Interviewer: What is the target, and where is the site?

Designer: It is a four-helix bundle protein from an unclassified Pedobacter. The site mainly covers two helices and their connecting loop, mixing aromatic and charged side chains. Every structure and outcome here is computed, and none is measured.

Interviewer: The target sequence is: MKGWQVSFKLSNEIDIIAKSFPRIELFSLANQIKKAADSVNLNIAEGCMGQSKAEFSRFLTYSVRSGLEVVSCLFMAFSRDYITETEFKRLYAEYEQLCKMISKLKNSL

The starting antibody Fv, numbered sequentially along each chain, is: VH: QVQLQQSGPELVKPGVSVKISCKASGYSSITADMYWVKQRPGQGLEWIGWIFPSTGYIKYNEKFKGKATLTADTSSSTASMQLSSLTSEDSAVYFCARRESEESLYWGQGTSVTVSS VL: DIVLTQSPASLAVSLGQRATISCRASESLIWKGEQKLNWYQQKPGQPPKLLIYRASNLASGIPARFSGSGSRTDFTLTINPVEADDVATYYCQQDKKRPLTFGSGTKLEIK

Structure prediction before any mutation:
Amino acid sequence: MKGWQVSFKLSNEIDIIAKSFPRIELFSLANQIKKAADSVNLNIAEGCMGQSKAEFSRFLTYSVRSGLEVVSCLFMAFSRDYITETEFKRLYAEYEQLCKMISKLKNSL
Amino acid sequence: QVQLQQSGPELVKPGVSVKISCKASGYSSITADMYWVKQRPGQGLEWIGWIFPSTGYIKYNEKFKGKATLTADTSSSTASMQLSSLTSEDSAVYFCARRESEESLYWGQGTSVTVSS
Amino acid sequence: DIVLTQSPASLAVSLGQRATISCRASESLIWKGEQKLNWYQQKPGQPPKLLIYRASNLASGIPARFSGSGSRTDFTLTINPVEADDVATYYCQQDKKRPLTFGSGTKLEIK
Repeated sequence: MKGWQVSFKLSNEIDIIAKSFPRIELFSLANQIKKAADSVNLNIAEGCMGQSKAEFSRFLTYSVRSGLEVVSCLFMAFSRDYITETEFKRLYAEYEQLCKMISKLKNSL
Repeated sequence: QVQLQQSGPELVKPGVSVKISCKASGYSSITADMYWVKQRPGQGLEWIGWIFPSTGYIKYNEKFKGKATLTADTSSSTASMQLSSLTSEDSAVYFCARRESEESLYWGQGTSVTVSS
Repeated sequence: DIVLTQSPASLAVSLGQRATISCRASESLIWKGEQKLNWYQQKPGQPPKLLIYRASNLASGIPARFSGSGSRTDFTLTINPVEADDVATYYCQQDKKRPLTFGSGTKLEIK
């Protein structure tokens, strides 16, 4: 499943980037962005295990919401100078594309 | 490829404001973000700020807060910069620029602003 | 702000010889293993043109006689051999930390 594979790759990239945040963020922004990124993947996986289209759609909605949370955290990291513009723009674009892919899957159910 | 077309030169008196526009054409990235840069004769280049139109996020160089105001209109693919309370220190060439990748940086042709007494 | 100090301010070099331009940063430009320094060429009446990104990588369409080297705080742009078309002002620029900052420029002339 493409959405699962992309979200898995991106969650690993987010983990690497969050490790570079200042220590003051260890239990705040760094933790928040990692949890949100992991949740995108985990909600897709849990939705795939569901026994109905309604349950699958519900978990895909949670997955999109988690992706939007990652985007918000990316803006915070960028505004605080923890990531460069190039890093920010690339990850922003990839999460926007991922959220669109998940929404398209949801709408096809 | 992206083309950035800036508005024409401005000759103005001290104390007024001007608005410089930068219209993007051609196929470009979904972000539509824009840099603004100032260059005075014999001086280096100064980054003014950066606008990300899809969310309205703007990052200013602190030196230009209160001097420059960045806006964008995504429906017309136009970014704008207003310079307020002009003085002779504001006489410069102003560029808009858009980065599509690490090695793909597109610049407008520049807009000359001359503040004369 | 990160200050970039270029030297020399101007340089005259004979055709076919090597030109060397230095840029020193007020702090390390290493960001996650990468050197966040770029070089630009600007001819009169034109916008800047990207030559080198991440200290040593040639931008698309730039001749191989341009090269960048250095690390951390000390960087060099080398033009070898110098050609007539290289008469311009050269700027280093850092993109590690906002505000983005530029060196004061080095004007290259042919002797």

Each variant is compared with the parent, the best design so far. Does heavy D33E raise binding?

Designer: No, it is predicted to lower it. Heavy D33, in CDR-H1, forms a salt bridge with target K89 but sits near the like-charged target E85. Longer glutamate may worsen that repulsion, though there is no reliable pose to show it.

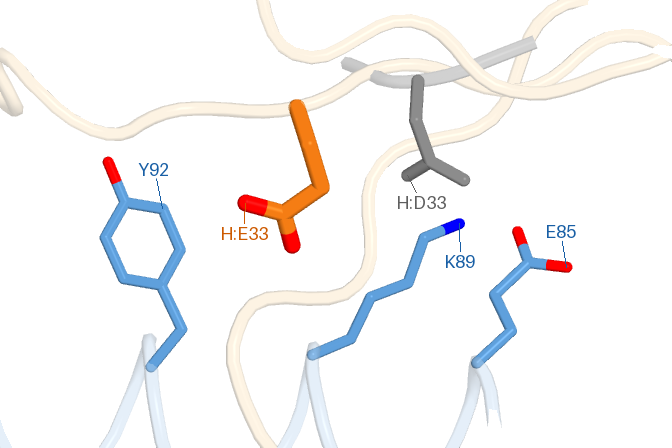
Heavy D33E is shown near target E85, K89 and Y92, with the old side chain gray, the new one orange and target residues blue. These views use one predicted model apiece and draw its polar contacts as dashes; the text counts only contacts that most of the models share.

Interviewer: How's binding affected by heavy D33F?

Designer: Positively, in the prediction. Phenylalanine gives up the salt bridge and lies against target F78, E85 and F88. Covering aromatic surface while removing a repulsion probably outweighs the loss. This becomes the parent.

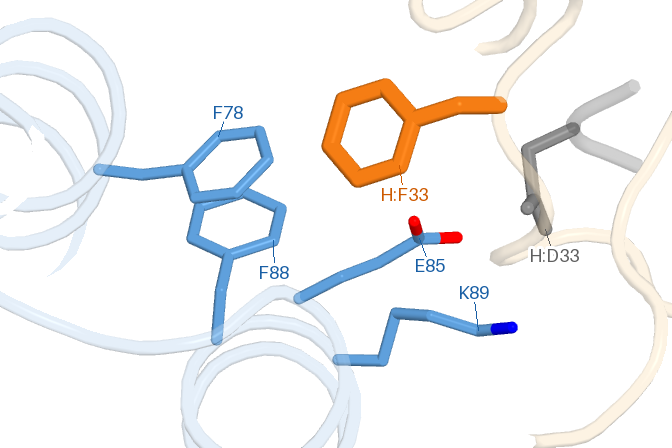
Heavy D33F is shown with target F78, E85, F88 and K89.

Interviewer: What happens when the binder carries heavy F33R/R99E?

Designer: Binding probably deteriorates sharply, and no dependable pose emerges. The pair removes the new ring and puts an acid where heavy R99, in CDR-H3, pairs with target E85. Either substitution could be responsible.

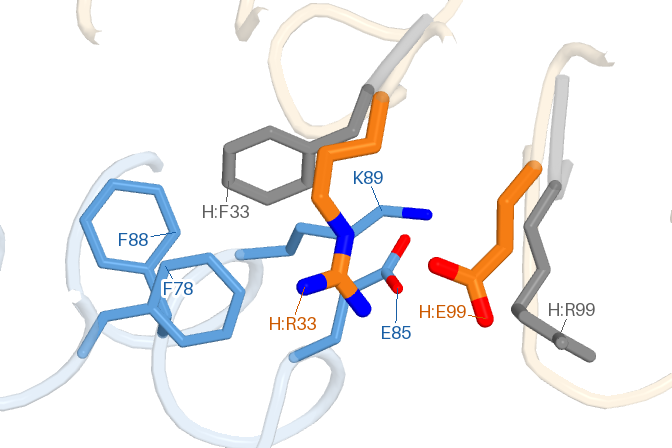
Heavy F33R/R99E is laid onto the parent's pose beside target F78, E85, F88 and K89.

Interviewer: Say whether light R98T raises binding.

Designer: It is predicted to. In CDR-L3, the arginine touches target F78 and forms a salt bridge with target D81. Threonine instead hydrogen-bonds to that aspartate through both side chain and backbone, while heavy F33 gains target F75 and heavy W50 gains target S79. The smaller residue may let the surfaces settle closer. It is carried forward.

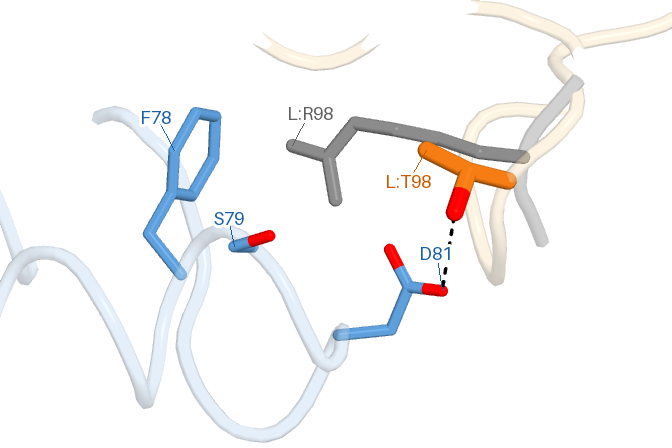
Light R98T is shown with target F78, S79 and D81.

Interviewer: How's binding affected by heavy Y35K?

Designer: Negatively, as modelled. The CDR-H1 tyrosine rests against target E85 and hydrogen-bonds to it. Lysine makes a salt bridge there, but heavy F33 and W50 lose their newly gained contacts. The charge seems a poor substitute for the ring's fit.

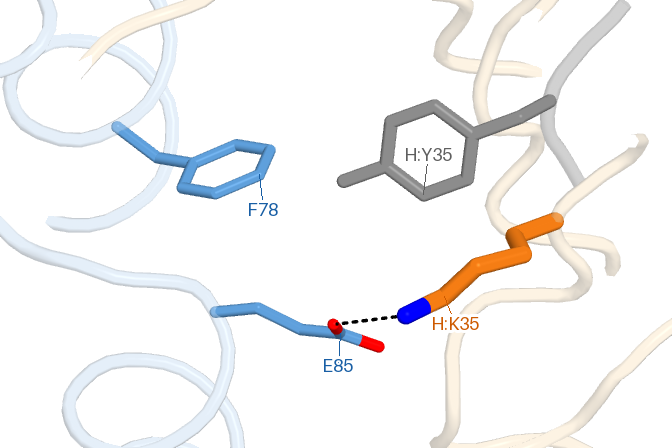
Heavy Y35K is shown with target F78 and E85.

Interviewer: What happens with light T98N?

Designer: Binding probably falls steeply. Threonine's hydrogen bonds to target D81 give way to an uncertain pose. Asparagine is also polar, so the hydroxyl's placement or threonine's branched shape may be what matters.

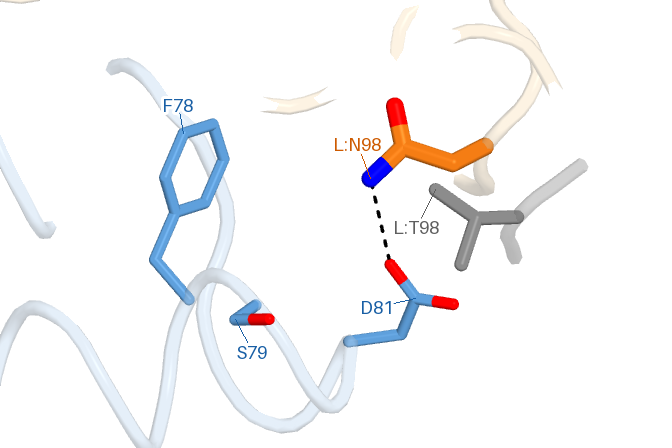
Light T98N is shown with target F78, S79 and D81.

Interviewer: Does heavy R99G raise binding?

Designer: No, predicted binding drops a long way. The arginine has a salt bridge to target E85, and its backbone hydrogen-bonds to target K89. Glycine removes the charge and may loosen the loop, but the variant cannot be placed reliably.

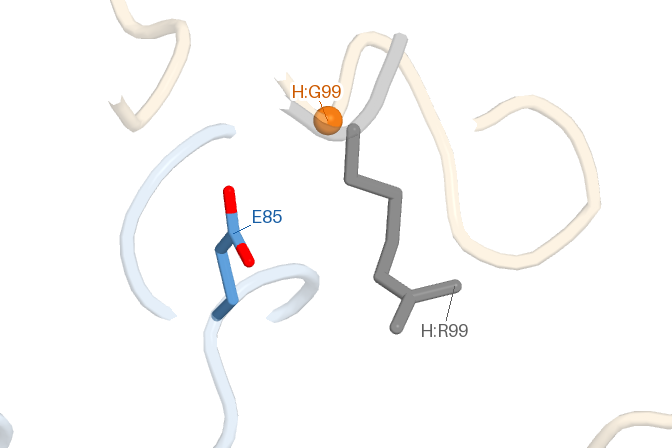
Heavy R99G is laid onto the parent's pose beside target E85.

Interviewer: How's binding affected by heavy F33I?

Designer: It is expected to weaken. Phenylalanine spans target F75, F78, E85 and F88, whereas isoleucine keeps only F78 and E85. Heavy F52 also loses target Y92. Nearby CDR-H1 residues pick up contacts, apparently too little to replace the ring.

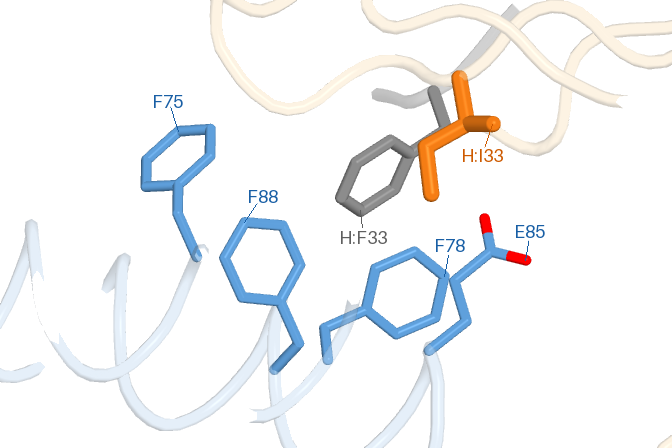
Heavy F33I is shown with target F75, F78, E85 and F88.

Interviewer: What happens when the binder carries heavy R99K?

Designer: Binding probably stays level. Lysine keeps the backbone hydrogen bond to target K89 but loses the salt bridge to target E85. That bridge therefore looks dispensable, and glycine's problem may be flexibility or the loss of bulk or positive charge. The parent keeps arginine.

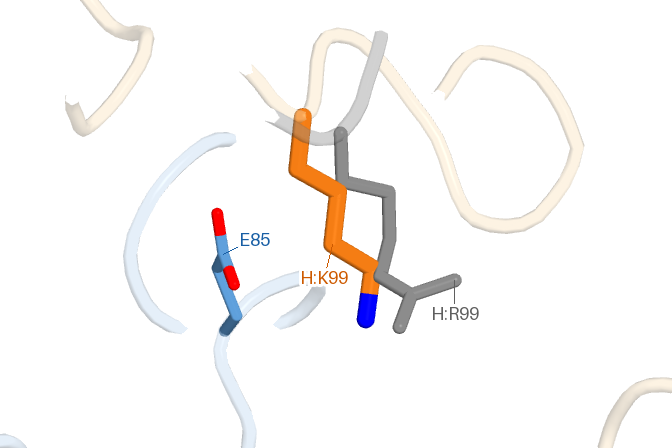
Heavy R99K is shown with target E85.

Interviewer: Say whether light K97R/L100Y raises binding.

Designer: It does, in the prediction. Light R97 lies against target D81 as the lysine does, and light Y100 just grazes target F78, where leucine has no steady contact. Light K32 also settles against target E87. These small shifts don't clearly explain the gain, and neither CDR-L3 substitution can be credited alone. Both join the parent.

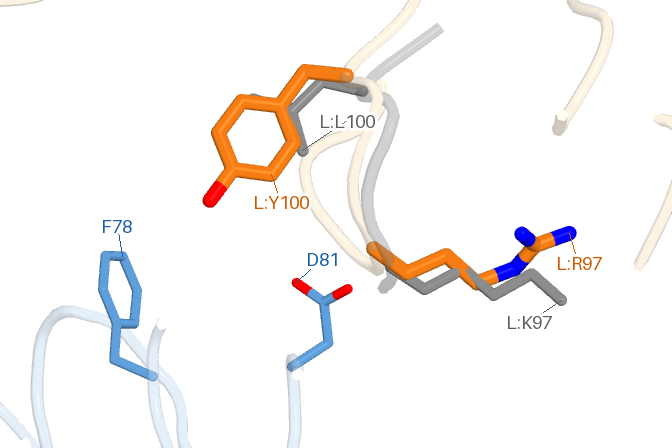
Light K97R/L100Y is shown with target F78 and D81.

Interviewer: How's binding affected by heavy F52M?

Designer: Very negatively, as computed, with no trustworthy pose. This CDR-H2 phenylalanine nestles among target F75, F88 and Y92. Methionine is hydrophobic too, but presumably lacks the flat, rigid face that suits those rings.

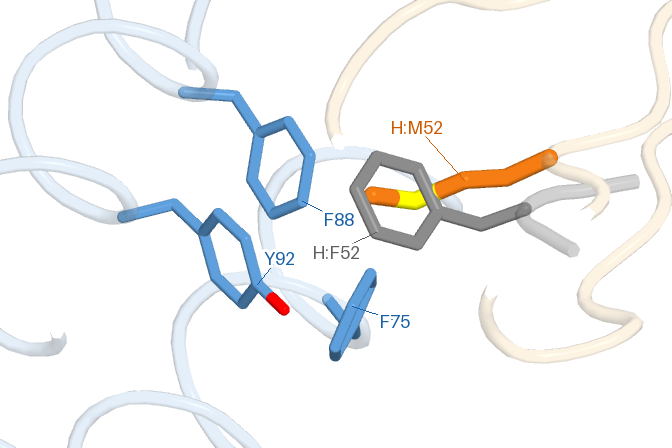
Heavy F52M is shown with target F75, F88 and Y92.

Interviewer: What happens with heavy W50F?

Designer: Binding probably deteriorates badly. The CDR-H2 tryptophan covers target F78 and S79. A smaller ring may leave a gap, although the variant's placement is too uncertain to tell.

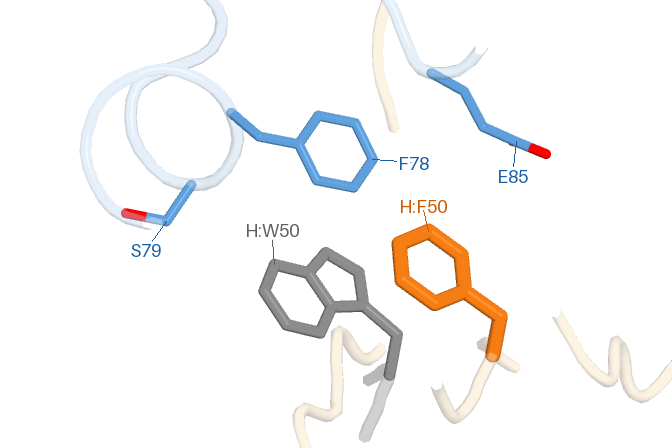
Heavy W50F is shown with target F78, S79 and E85.

Interviewer: Does heavy F33L raise binding?

Designer: No, it lowers predicted binding. Of phenylalanine's partners, leucine retains only target F78, and heavy R99 loses its hydrogen bond to target K89. As with isoleucine, hydrophobicity alone seems insufficient.

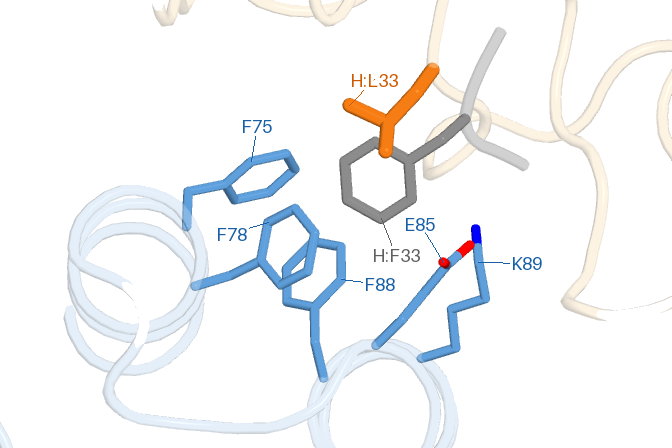
Heavy F33L is shown with target F75, F78, E85, F88 and K89.

Interviewer: How's binding affected by heavy F52L/light T98Y?

Designer: It is expected to be far weaker, and the pose is unresolved. Leucine removes the ring facing target F75, F88 and Y92, while tyrosine adds bulk where threonine meets target D81. Both could hurt, but their effects can't be separated.

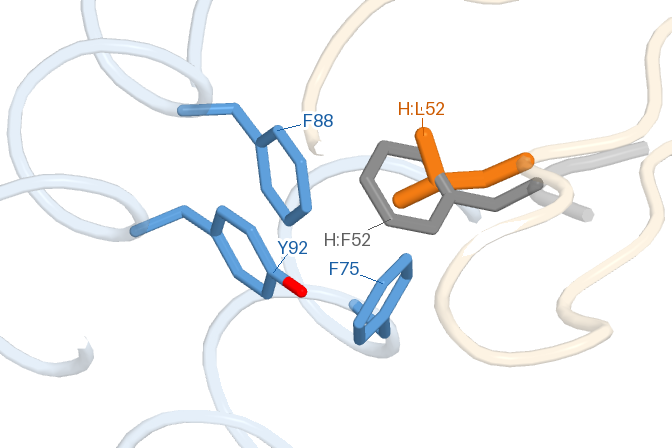
Heavy F52L is shown near target F75, F88 and Y92, with the variant laid onto the parent's pose.

Interviewer: What happens when the binder carries light W31F?

Designer: Binding probably improves. In the parent, this CDR-L1 tryptophan touches only target Y82. Phenylalanine also reaches target I83 and T84, recovering contacts present in the starting design. The smaller ring may fit this loop better, and it is kept.

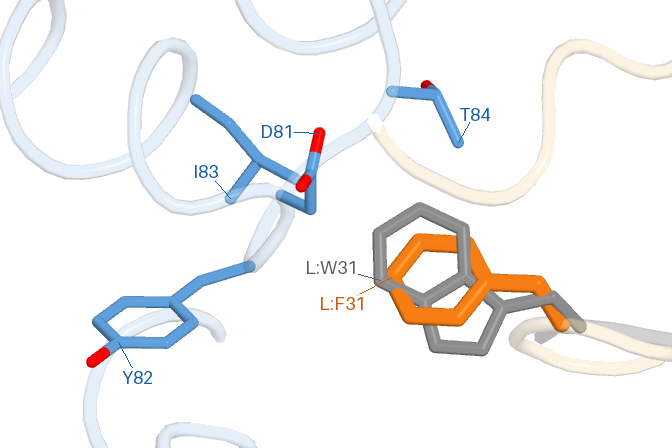
Light W31F is shown with target D81, Y82, I83 and T84.

Interviewer: Say whether heavy F33W raises binding.

Designer: It doesn't; modelled binding is much lower. Tryptophan holds only target F78, while heavy Y35 and R99 lose their hydrogen bonds to target E85 and K89, respectively. It is probably too large for the space phenylalanine fills.

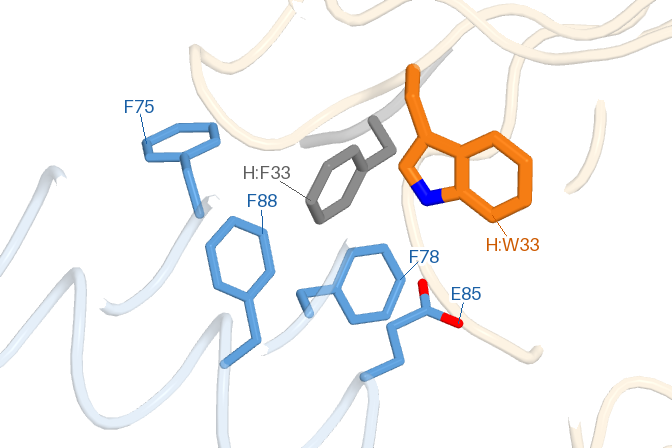
Heavy F33W is shown with target F75, F78, E85 and F88.

Interviewer: Which design comes out best?

Designer: The one carrying heavy D33F and light W31F/K97R/R98T/L100Y. It is predicted to bind far better than the start, with a confidently modelled interface.

Its sequence is: VH: QVQLQQSGPELVKPGVSVKISCKASGYSSITAFMYWVKQRPGQGLEWIGWIFPSTGYIKYNEKFKGKATLTADTSSSTASMQLSSLTSEDSAVYFCARRESEESLYWGQGTSVTVSS VL: DIVLTQSPASLAVSLGQRATISCRASESLIFKGEQKLNWYQQKPGQPPKLLIYRASNLASGIPARFSGSGSRTDFTLTINPVEADDVATYYCQQDKRTPYTFGSGTKLEIK

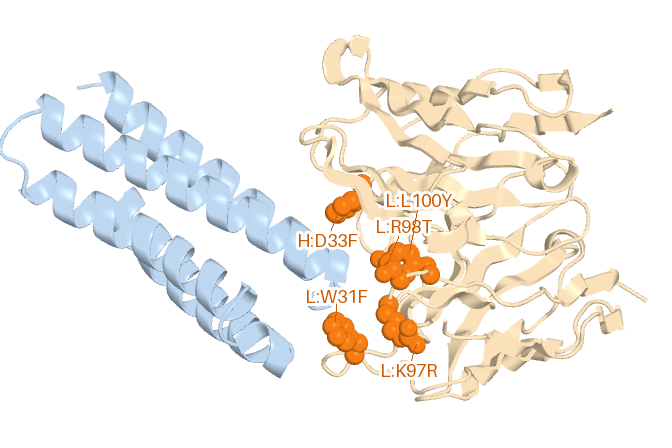
The whole final complex is shown with the target pale blue, the binder pale orange and side chains that differ from the start as orange spheres.

Interviewer: What does this target want from a binder?

Designer: The predictions favor well-sized aromatic rings against target F75, F78, F88 and Y92: phenylalanine at heavy 33 and 52, and tryptophan at heavy 50. Along the target loop from D81 to T84, they favor phenylalanine at light 31 and a small, hydrogen-bonding threonine at light 98, with light R97 and Y100 supported only as a pair. Near target E85, they prefer tyrosine at heavy 35 and either arginine or lysine at heavy 99.

They argue against acidic, aliphatic or oversized residues at heavy 33, a smaller ring at heavy 50, methionine at heavy 52, glycine at heavy 99 and asparagine at light 98. They also discourage trading fit for a salt bridge: at heavy 33, heavy 35 and light 98, the favored residue does without one.